Side-chain replacements in a minibinder against a cupin protein

The target is a cupin domain-containing protein from Actinomycetes. Its binding site consists mostly of strands and loops, with nonpolar, polar and charged side chains.

Target sequence: MDLTPPRVRRFSSAIGDDAIRFGDGILIAPAFGKEANTTMSAYTSFLYAGARADLPASYAEVWVVLSGALRVGAGSDAVTVGAGDFVHVPEQAPGVVEALEDTTMVCVSMPAH

Starting binder, 64 residues: NRYEGYSPEEREEAAREQAEEMAKNFGPEDDDSAYRYLKFFYPDEFTEAEIQRIMELMREMMAQ

Modelled complex:
């Protein structure tokens, strides 16, 4: 087994002017992904209040809310998550995410994409 | 890779489906964001040529 010592890497949760614009009111700031030769991907997202997006994806995620609040899921199964809490968004989760207020979160995906 | 083993026709259909989703989420001024989105979220699913095809299809769908 060829083990090169891994290094701890620090990333900012700040959303810069060069963020990816997605939908109406969502910003995405990639941190690392498949190019980092890891099993996971990570990014920060900012959502303006009222922003919405569909959930189904071929990867599962954990969303850690740093500020704000989200409603996540489908119909009566949707949950609300606020600052200091997090959600597991499984692969192919039905429903939507809706930002209940301006929200910043860190998202980690598996497998890496 | 969701599309491993697809025929050329099946890959073209996948590209069109992806372009439809992109057209829902990006506007005419968002080409840079749309490309970067594909590269970050779908880095191994499409070749660079296919990514450019998706971008072209997305623009055509926006113009309709």
């Amino acid at each position: 087994m060829d083990l090169t010592p891994p290094r701890v890497r620090r990333f900012s949760s700040a959303i810069g002017d060069d963020a990816i614009r997605f939908g109406d009111g969502i910003l995405i700031a990639p941190a690392f992904g498949k190019e980092a030769n890891t099993t996971m991907s990570a990014y920060t997202s900012f959502l303006y209040a009222g922003a919405r997006a569909d959930l189904p994806a071929s990867y599962a995620e954990v969303w850690v809310v740093l500020s704000g609040a989200l409603r996540v899921g489908a119909g009566s199964d949707a949950v609300t998550v606020g600052a200091g809490d997090f959600v597991h968004v499984p692969e192919q989760a039905p429903g939507v995410v809706e930002a209940l207020e301006d929200t910043t979160m860190v998202c980690v995906s598996m497998p890496a994409h | 890779n969701r599309y491993e083993g697809y025929s050329p026709e099946e890959r073209e259909e996948a590209a069109r489906e992806q372009a439809e989703e992109m057209a829902k989420n990006f506007g005419p001024e968002d080409d840079d964001s749309a490309y970067r989105y594909l590269k970050f979220f779908y880095p191994d699913e499409f070749t660079e040529a296919e990514i450019q095809r998706i971008m072209e299809l997305m623009r055509e769908m926006m113009a309709q």

The site includes target Ile20, Arg21, Phe22, Ile28, Pro30, Phe32 and Tyr43 in strands, Lys34 in a helix, and Tyr59 and His113 in loops. All structures here are computed, and each outcome is a prediction based on the interface, not a measurement. Every replacement is made in the binder, on the running best, which is initially the starting design.

1. What follows from Phe41→Glu with Asp44→Tyr, when Phe41 rests against target Ile28, Tyr43, Tyr59 and His113, and Asp44 forms a salt bridge with target Lys34? Prediction: Computed binding goes down sharply, and the binder cannot be placed reliably. Putting a charge among nonpolar groups is a likely cost, though the two replacements are not separated.

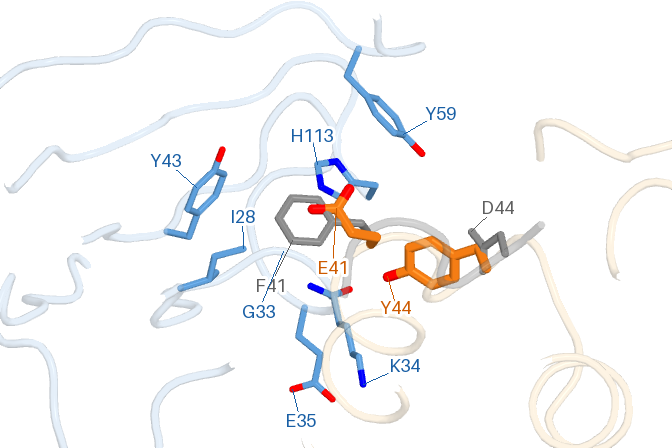
Phe41→Glu and Asp44→Tyr near target Ile28, Lys34, Tyr43, Tyr59 and His113, with old side chains gray, new ones orange and target residues blue. Only one of the repeated predictions is pictured each time, with dashes for its possible hydrogen bonds; some don't hold up in repeat predictions, and the text doesn't count them.

2. Binder Asn25 touches target Phe22 and shares a backbone hydrogen bond with target Gly23, while Ala49 has no lasting contact. How does Asn25→Gln with Ala49→Glu fare? Prediction: The modelled interface deteriorates. Gln25 keeps both contacts and Glu49 gains none, but binder Tyr37 loses target Ile28. A small shift in packing may be responsible, caused by either replacement.

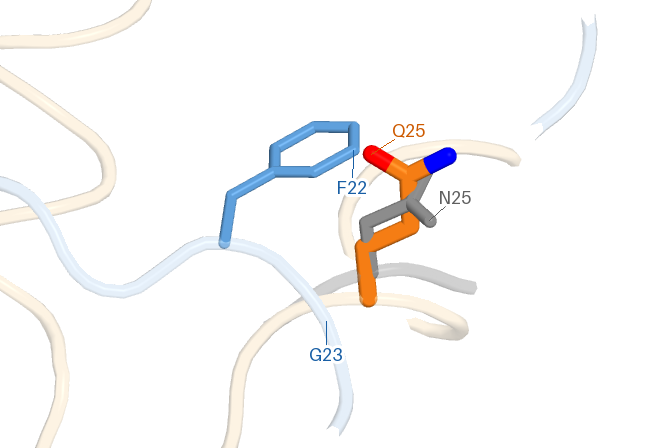
Asn25→Gln beside target Phe22 and Gly23.

3. What happens with Phe40→Leu and Phe41→Asn, whose original rings together cover target Ile28, Pro30, Tyr43, Tyr59 and His113? Prediction: Computed binding goes down. Leu40 retains target Pro30 and a backbone hydrogen bond to His113, while Asn41 makes only a backbone hydrogen bond to target Tyr59. That bond probably cannot repay the lost aromatic packing.

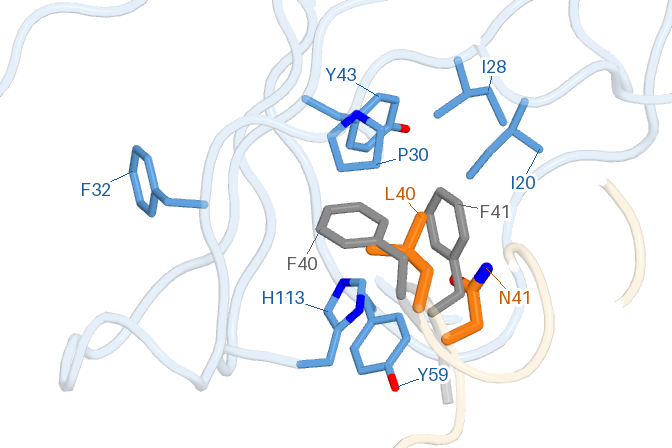
Phe40→Leu and Phe41→Asn among target Ile28, Pro30, Tyr43, Tyr59 and His113.

4. Binder Ser33 lies against target Ile20 and Arg21, hydrogen-bonding to the latter's backbone, and Phe40 meets target Pro30, Tyr43 and His113. What do Ser33→Gln and Phe40→Gln do together? Prediction: The modelled interface deteriorates severely, leaving no dependable arrangement of the two proteins. Crowding at position 33 and the loss of the ring at 40 could each contribute.

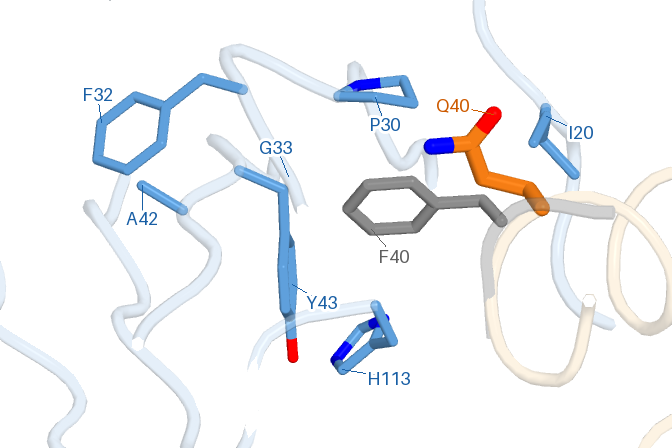
Phe40→Gln with target Pro30, Phe32, Tyr43 and His113.

5. What does Ser33→Thr alone do at that contact with target Ile20 and Arg21? Prediction: Computed binding goes down steeply, and the binder's position becomes uncertain. Threonine keeps the hydroxyl but adds a methyl group, which suggests there is little spare room beside the target backbone.

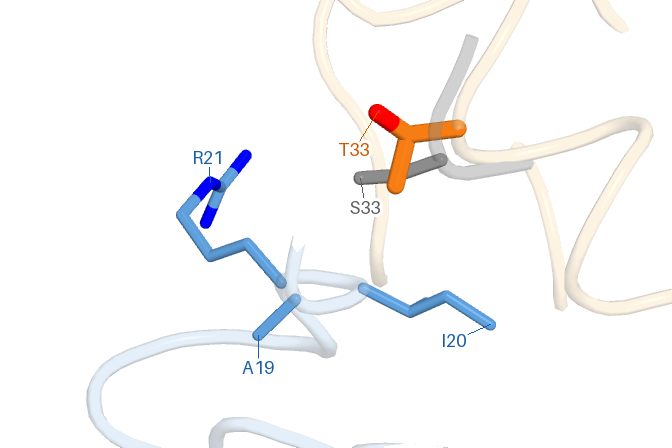
Ser33→Thr beside target Ala19, Ile20 and Arg21.

6. How does the design respond to Asp44→Ala, which removes the charge paired with target Lys34? Prediction: Computed binding goes up, and this variant becomes the running best. Ala44 still touches the lysine, without a salt bridge. The charge pair may have been worth little in water, and alanine generally suits a helix better than aspartate does.

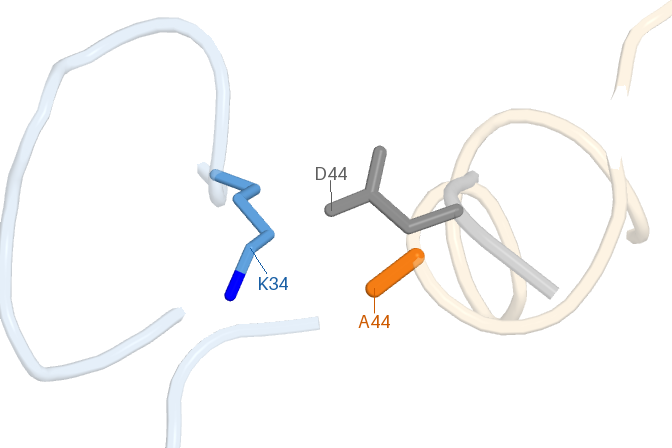
Asp44→Ala next to target Lys34.

7. Binder Phe40 now contacts target Phe32 as well as Pro30, Tyr43 and His113. What is the effect of Phe40→Asn? Prediction: The modelled interface deteriorates greatly. Asn40 holds only target Pro30 and the backbone hydrogen bond to His113, and binder Phe41 loses target Tyr59. A short polar amide seems unable to fill this largely nonpolar space.

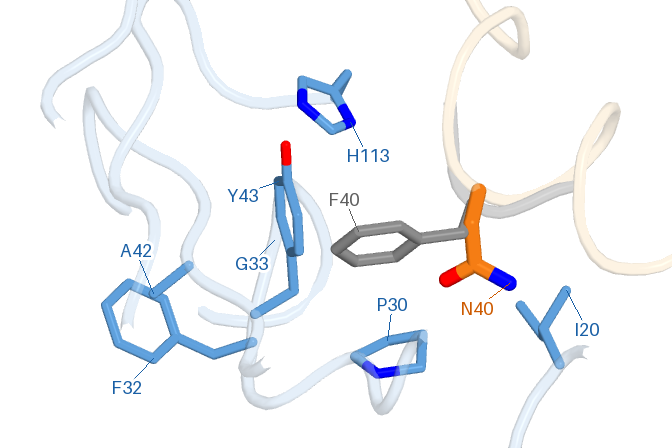
Phe40→Asn among target Pro30, Phe32, Tyr43 and His113.

8. What comes of Pro43→Ile, where the proline in the binder's second helix leans on target His113? Prediction: Computed binding stays about level, so the running best keeps proline. Ile43 touches target Lys34 instead, apparently trading one contact for another of similar worth.

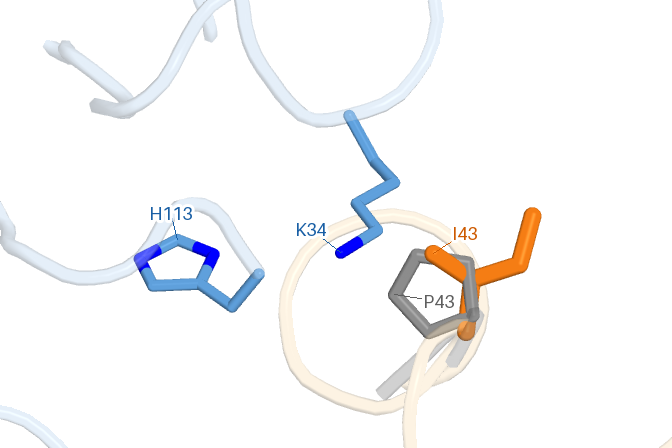
Pro43→Ile near target Lys34 and His113.

9. Phe26, in a binder loop, lies against target Phe22. How does Phe26→Ile compare? Prediction: Computed binding goes down. Ile26 still meets that ring. Elsewhere, binder Lys24 gains a salt bridge with target Asp54, Tyr37 reaches target Ile20, and Phe41 exchanges packing against target Tyr59 for a backbone hydrogen bond. The ring-to-ring contact is plausibly worth more than these additions.

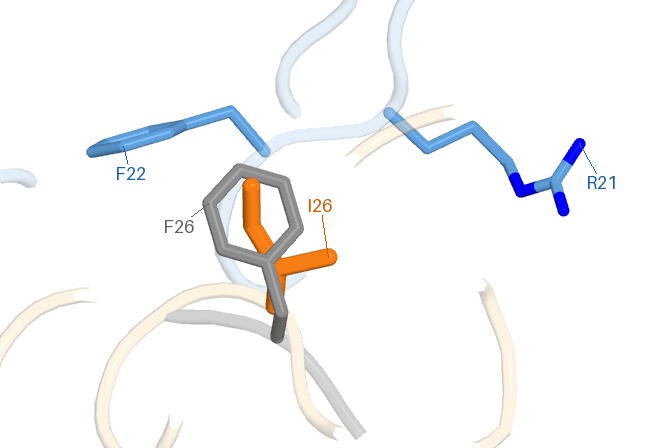
Phe26→Ile beside target Arg21 and Phe22.

10. What results from Arg2→Glu with Tyr37→Gln, when Arg2 touches target Ser58 and Tyr37 sits against target Phe22 and Ile28? Prediction: The modelled interface deteriorates drastically, and no trustworthy placement emerges. Removing a ring from two nonpolar partners is a likely cause, although the charge reversal at position 2 may also matter.

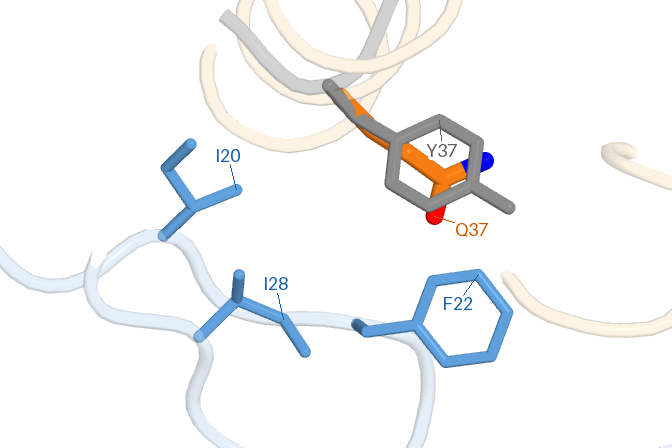
Tyr37→Gln with target Ile20, Phe22 and Ile28.

11. What if Phe40→Ile puts an aliphatic group where the ring meets target Pro30, Phe32, Tyr43 and His113? Prediction: Computed binding goes down by a wide margin, with no reliable bound structure. Nonpolar character alone appears insufficient, perhaps because isoleucine branches close to the backbone and lacks the ring's reach.

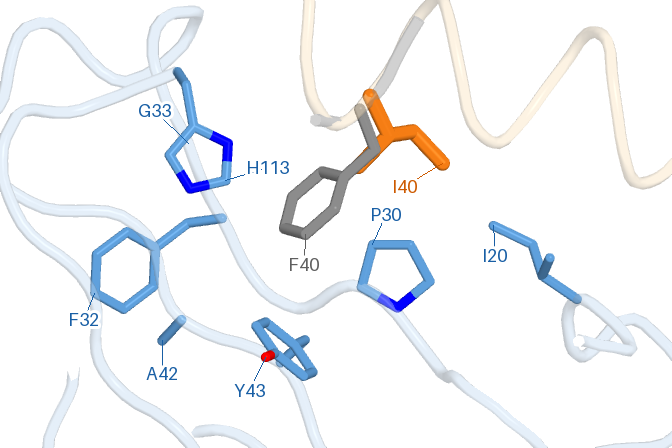
Phe40→Ile among target Pro30, Phe32, Tyr43 and His113.

12. Pro43→Gly removes a side chain that rests on target His113. How does this variant fare? Prediction: The modelled interface improves, and Gly43 joins Ala44 in the running best. Glycine only grazes the histidine, so added packing is not the explanation. A freer backbone may let this end of the helix settle more comfortably.

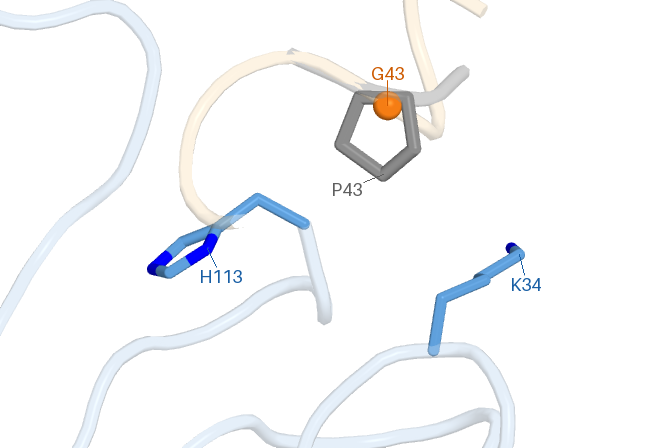
Pro43→Gly near target Lys34 and His113.

13. What does Tyr37→Phe do, taking the hydroxyl off the ring that faces target Phe22 and Ile28? Prediction: Computed binding is essentially unchanged, and Tyr37 stays. Phe37 keeps both partners, suggesting that the ring does the work and the hydroxyl adds little.

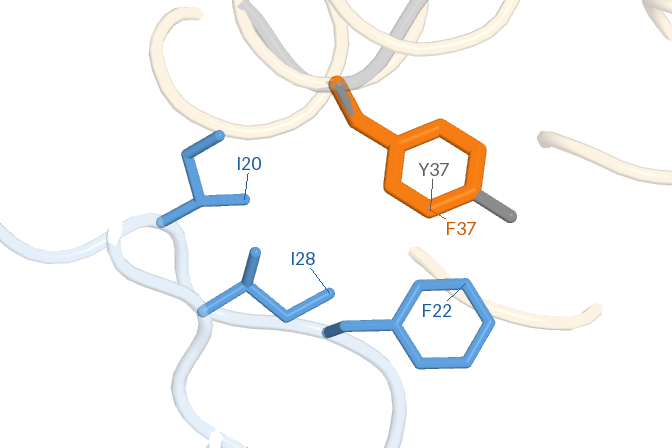
Tyr37→Phe with target Ile20, Phe22 and Ile28.

14. Binder Lys39 just brushes target His113, and Met62, in the third helix, has no persistent target contact. What follows from Lys39→Gln with Met62→Leu? Prediction: Computed binding goes up, and both replacements enter the running best. Gln39 likewise skims the histidine, and Leu62 finds no regular partner. The contacts do not explain the gain, and neither replacement can be credited alone.

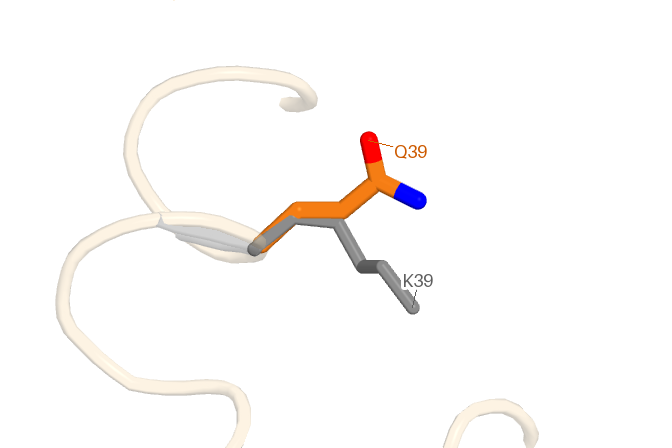
Lys39→Gln, with no target residue near enough to be drawn.

15. What is the effect of Glu45→Asp, at a second-helix position with no stable hold on the target? Prediction: The modelled interface is about as good as before, and Glu45 is retained. Asp45 hydrogen-bonds to target Tyr59, and binder Arg2 to the backbone of target Ser58, while binder Glu21 no longer sits near the like charge of target Asp54. However, binder Asp30 loses a salt bridge with target Arg21, and Gly43 loses a backbone hydrogen bond with target His113. These changes seem to cancel.

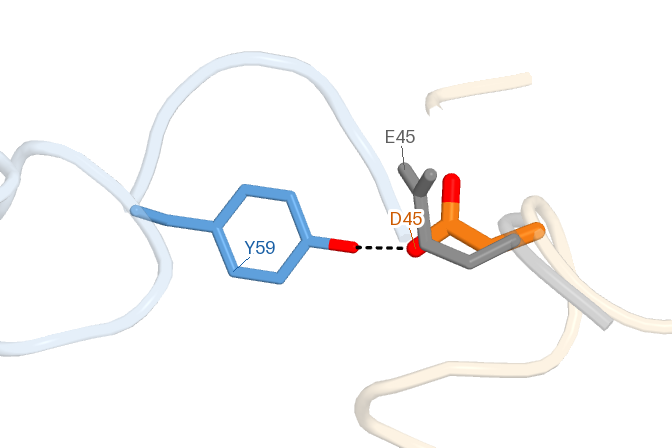
Glu45→Asp beside target Tyr59.

16. How does Tyr37→Leu fare where the ring spans target Phe22 and Ile28? Prediction: Computed binding goes down. Leu37 keeps only the first of those contacts, although binder Glu45 gains a hydrogen bond to target Ser58. Leucine is probably too short to bridge both nonpolar partners.

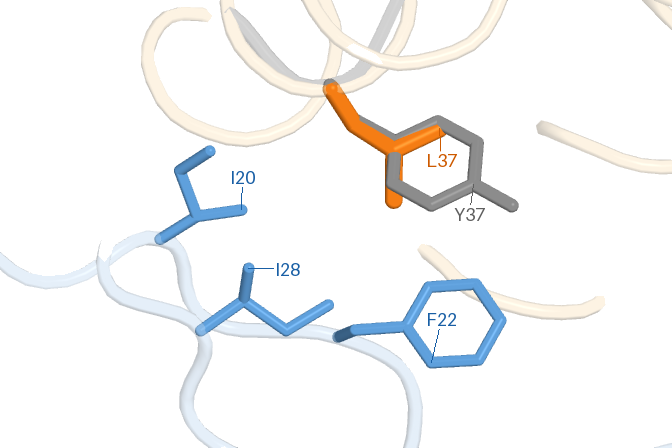
Tyr37→Leu with target Ile20, Phe22 and Ile28.

17. Binder Phe41 now contacts target Ile28, Tyr43 and His113, and Gly43 shares a backbone hydrogen bond with that histidine. What happens with Phe41→Tyr and Gly43→Leu? Prediction: The modelled interface deteriorates sharply. Tyr41 keeps the ring's partners, but Leu43 lacks the hydrogen bond and only brushes target Lys34 and His113. Binder Arg2 also loses target Ser58, and Ala44 loses target His113. Either the added hydroxyl or the leucine's bulk may displace the helix end.

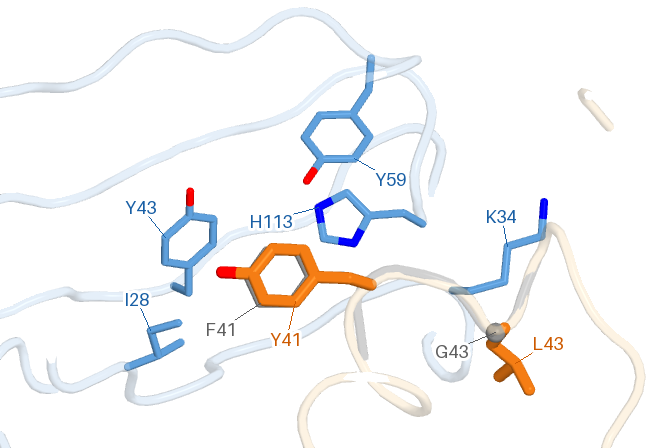
Phe41→Tyr and Gly43→Leu near target Ile28, Lys34, Tyr43, Tyr59 and His113.

18. What comes of Tyr37→Gly, which removes the side chain lying against target Phe22 and Ile28? Prediction: Computed binding goes down steeply. Gly37 makes only glancing contact with target Ile20. It probably leaves the nonpolar patch uncovered and may also loosen the middle of the helix.

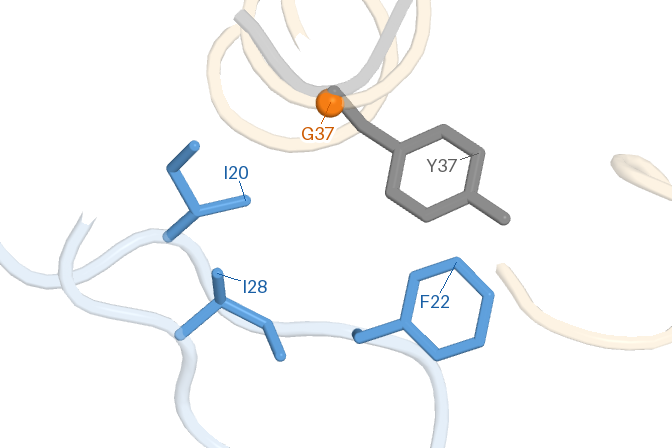
Tyr37→Gly with target Ile20, Phe22 and Ile28.

The best design overall is variant 14, carrying Lys39→Gln, Pro43→Gly, Asp44→Ala and Met62→Leu. Its computed binding is far above that of the start, and its interface is predicted with confidence.

Final sequence: NRYEGYSPEEREEAAREQAEEMAKNFGPEDDDSAYRYLQFFYGAEFTEAEIQRIMELMREMLAQ

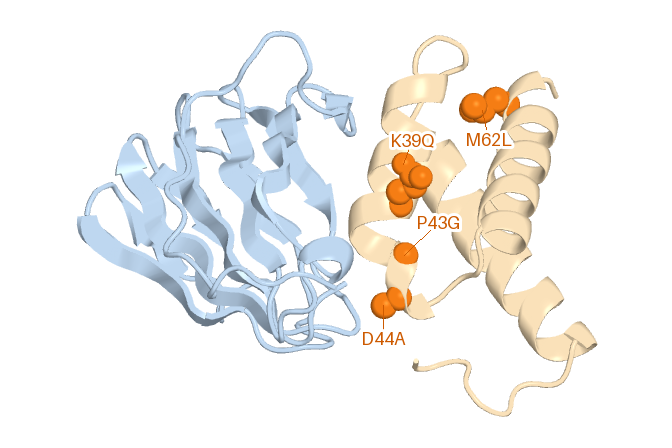
The whole final complex, with the target pale blue, the binder pale orange and side chains that differ from the start as orange spheres.

Against this target, the predictions favor an aromatic face on the binder's second helix. Phe40 covers target Pro30, Phe32, Tyr43 and His113, and neither asparagine nor isoleucine stands in for it. Position 37 takes tyrosine or phenylalanine to span target Phe22 and Ile28. Phe41, against target Ile28, Tyr43 and His113, also looks worth keeping, though it is only replaced alongside other residues. In the binder's loop, phenylalanine is preferred to isoleucine at position 26.

Around these rings, the favored design has a small serine at 33, bonded to the backbone of target Arg21. It also keeps hydrogen bonds from Asn25 and Arg36 to the backbones of target Gly23 and Asp18, and a salt bridge from Asp30 to target Arg21. Near target His113, glycine at 43 and alanine at 44 are favored. The predictions argue against exchanging the rings for smaller or polar side chains, adding bulk at 33, and assuming that every salt bridge or extra hydrogen bond strengthens an interface.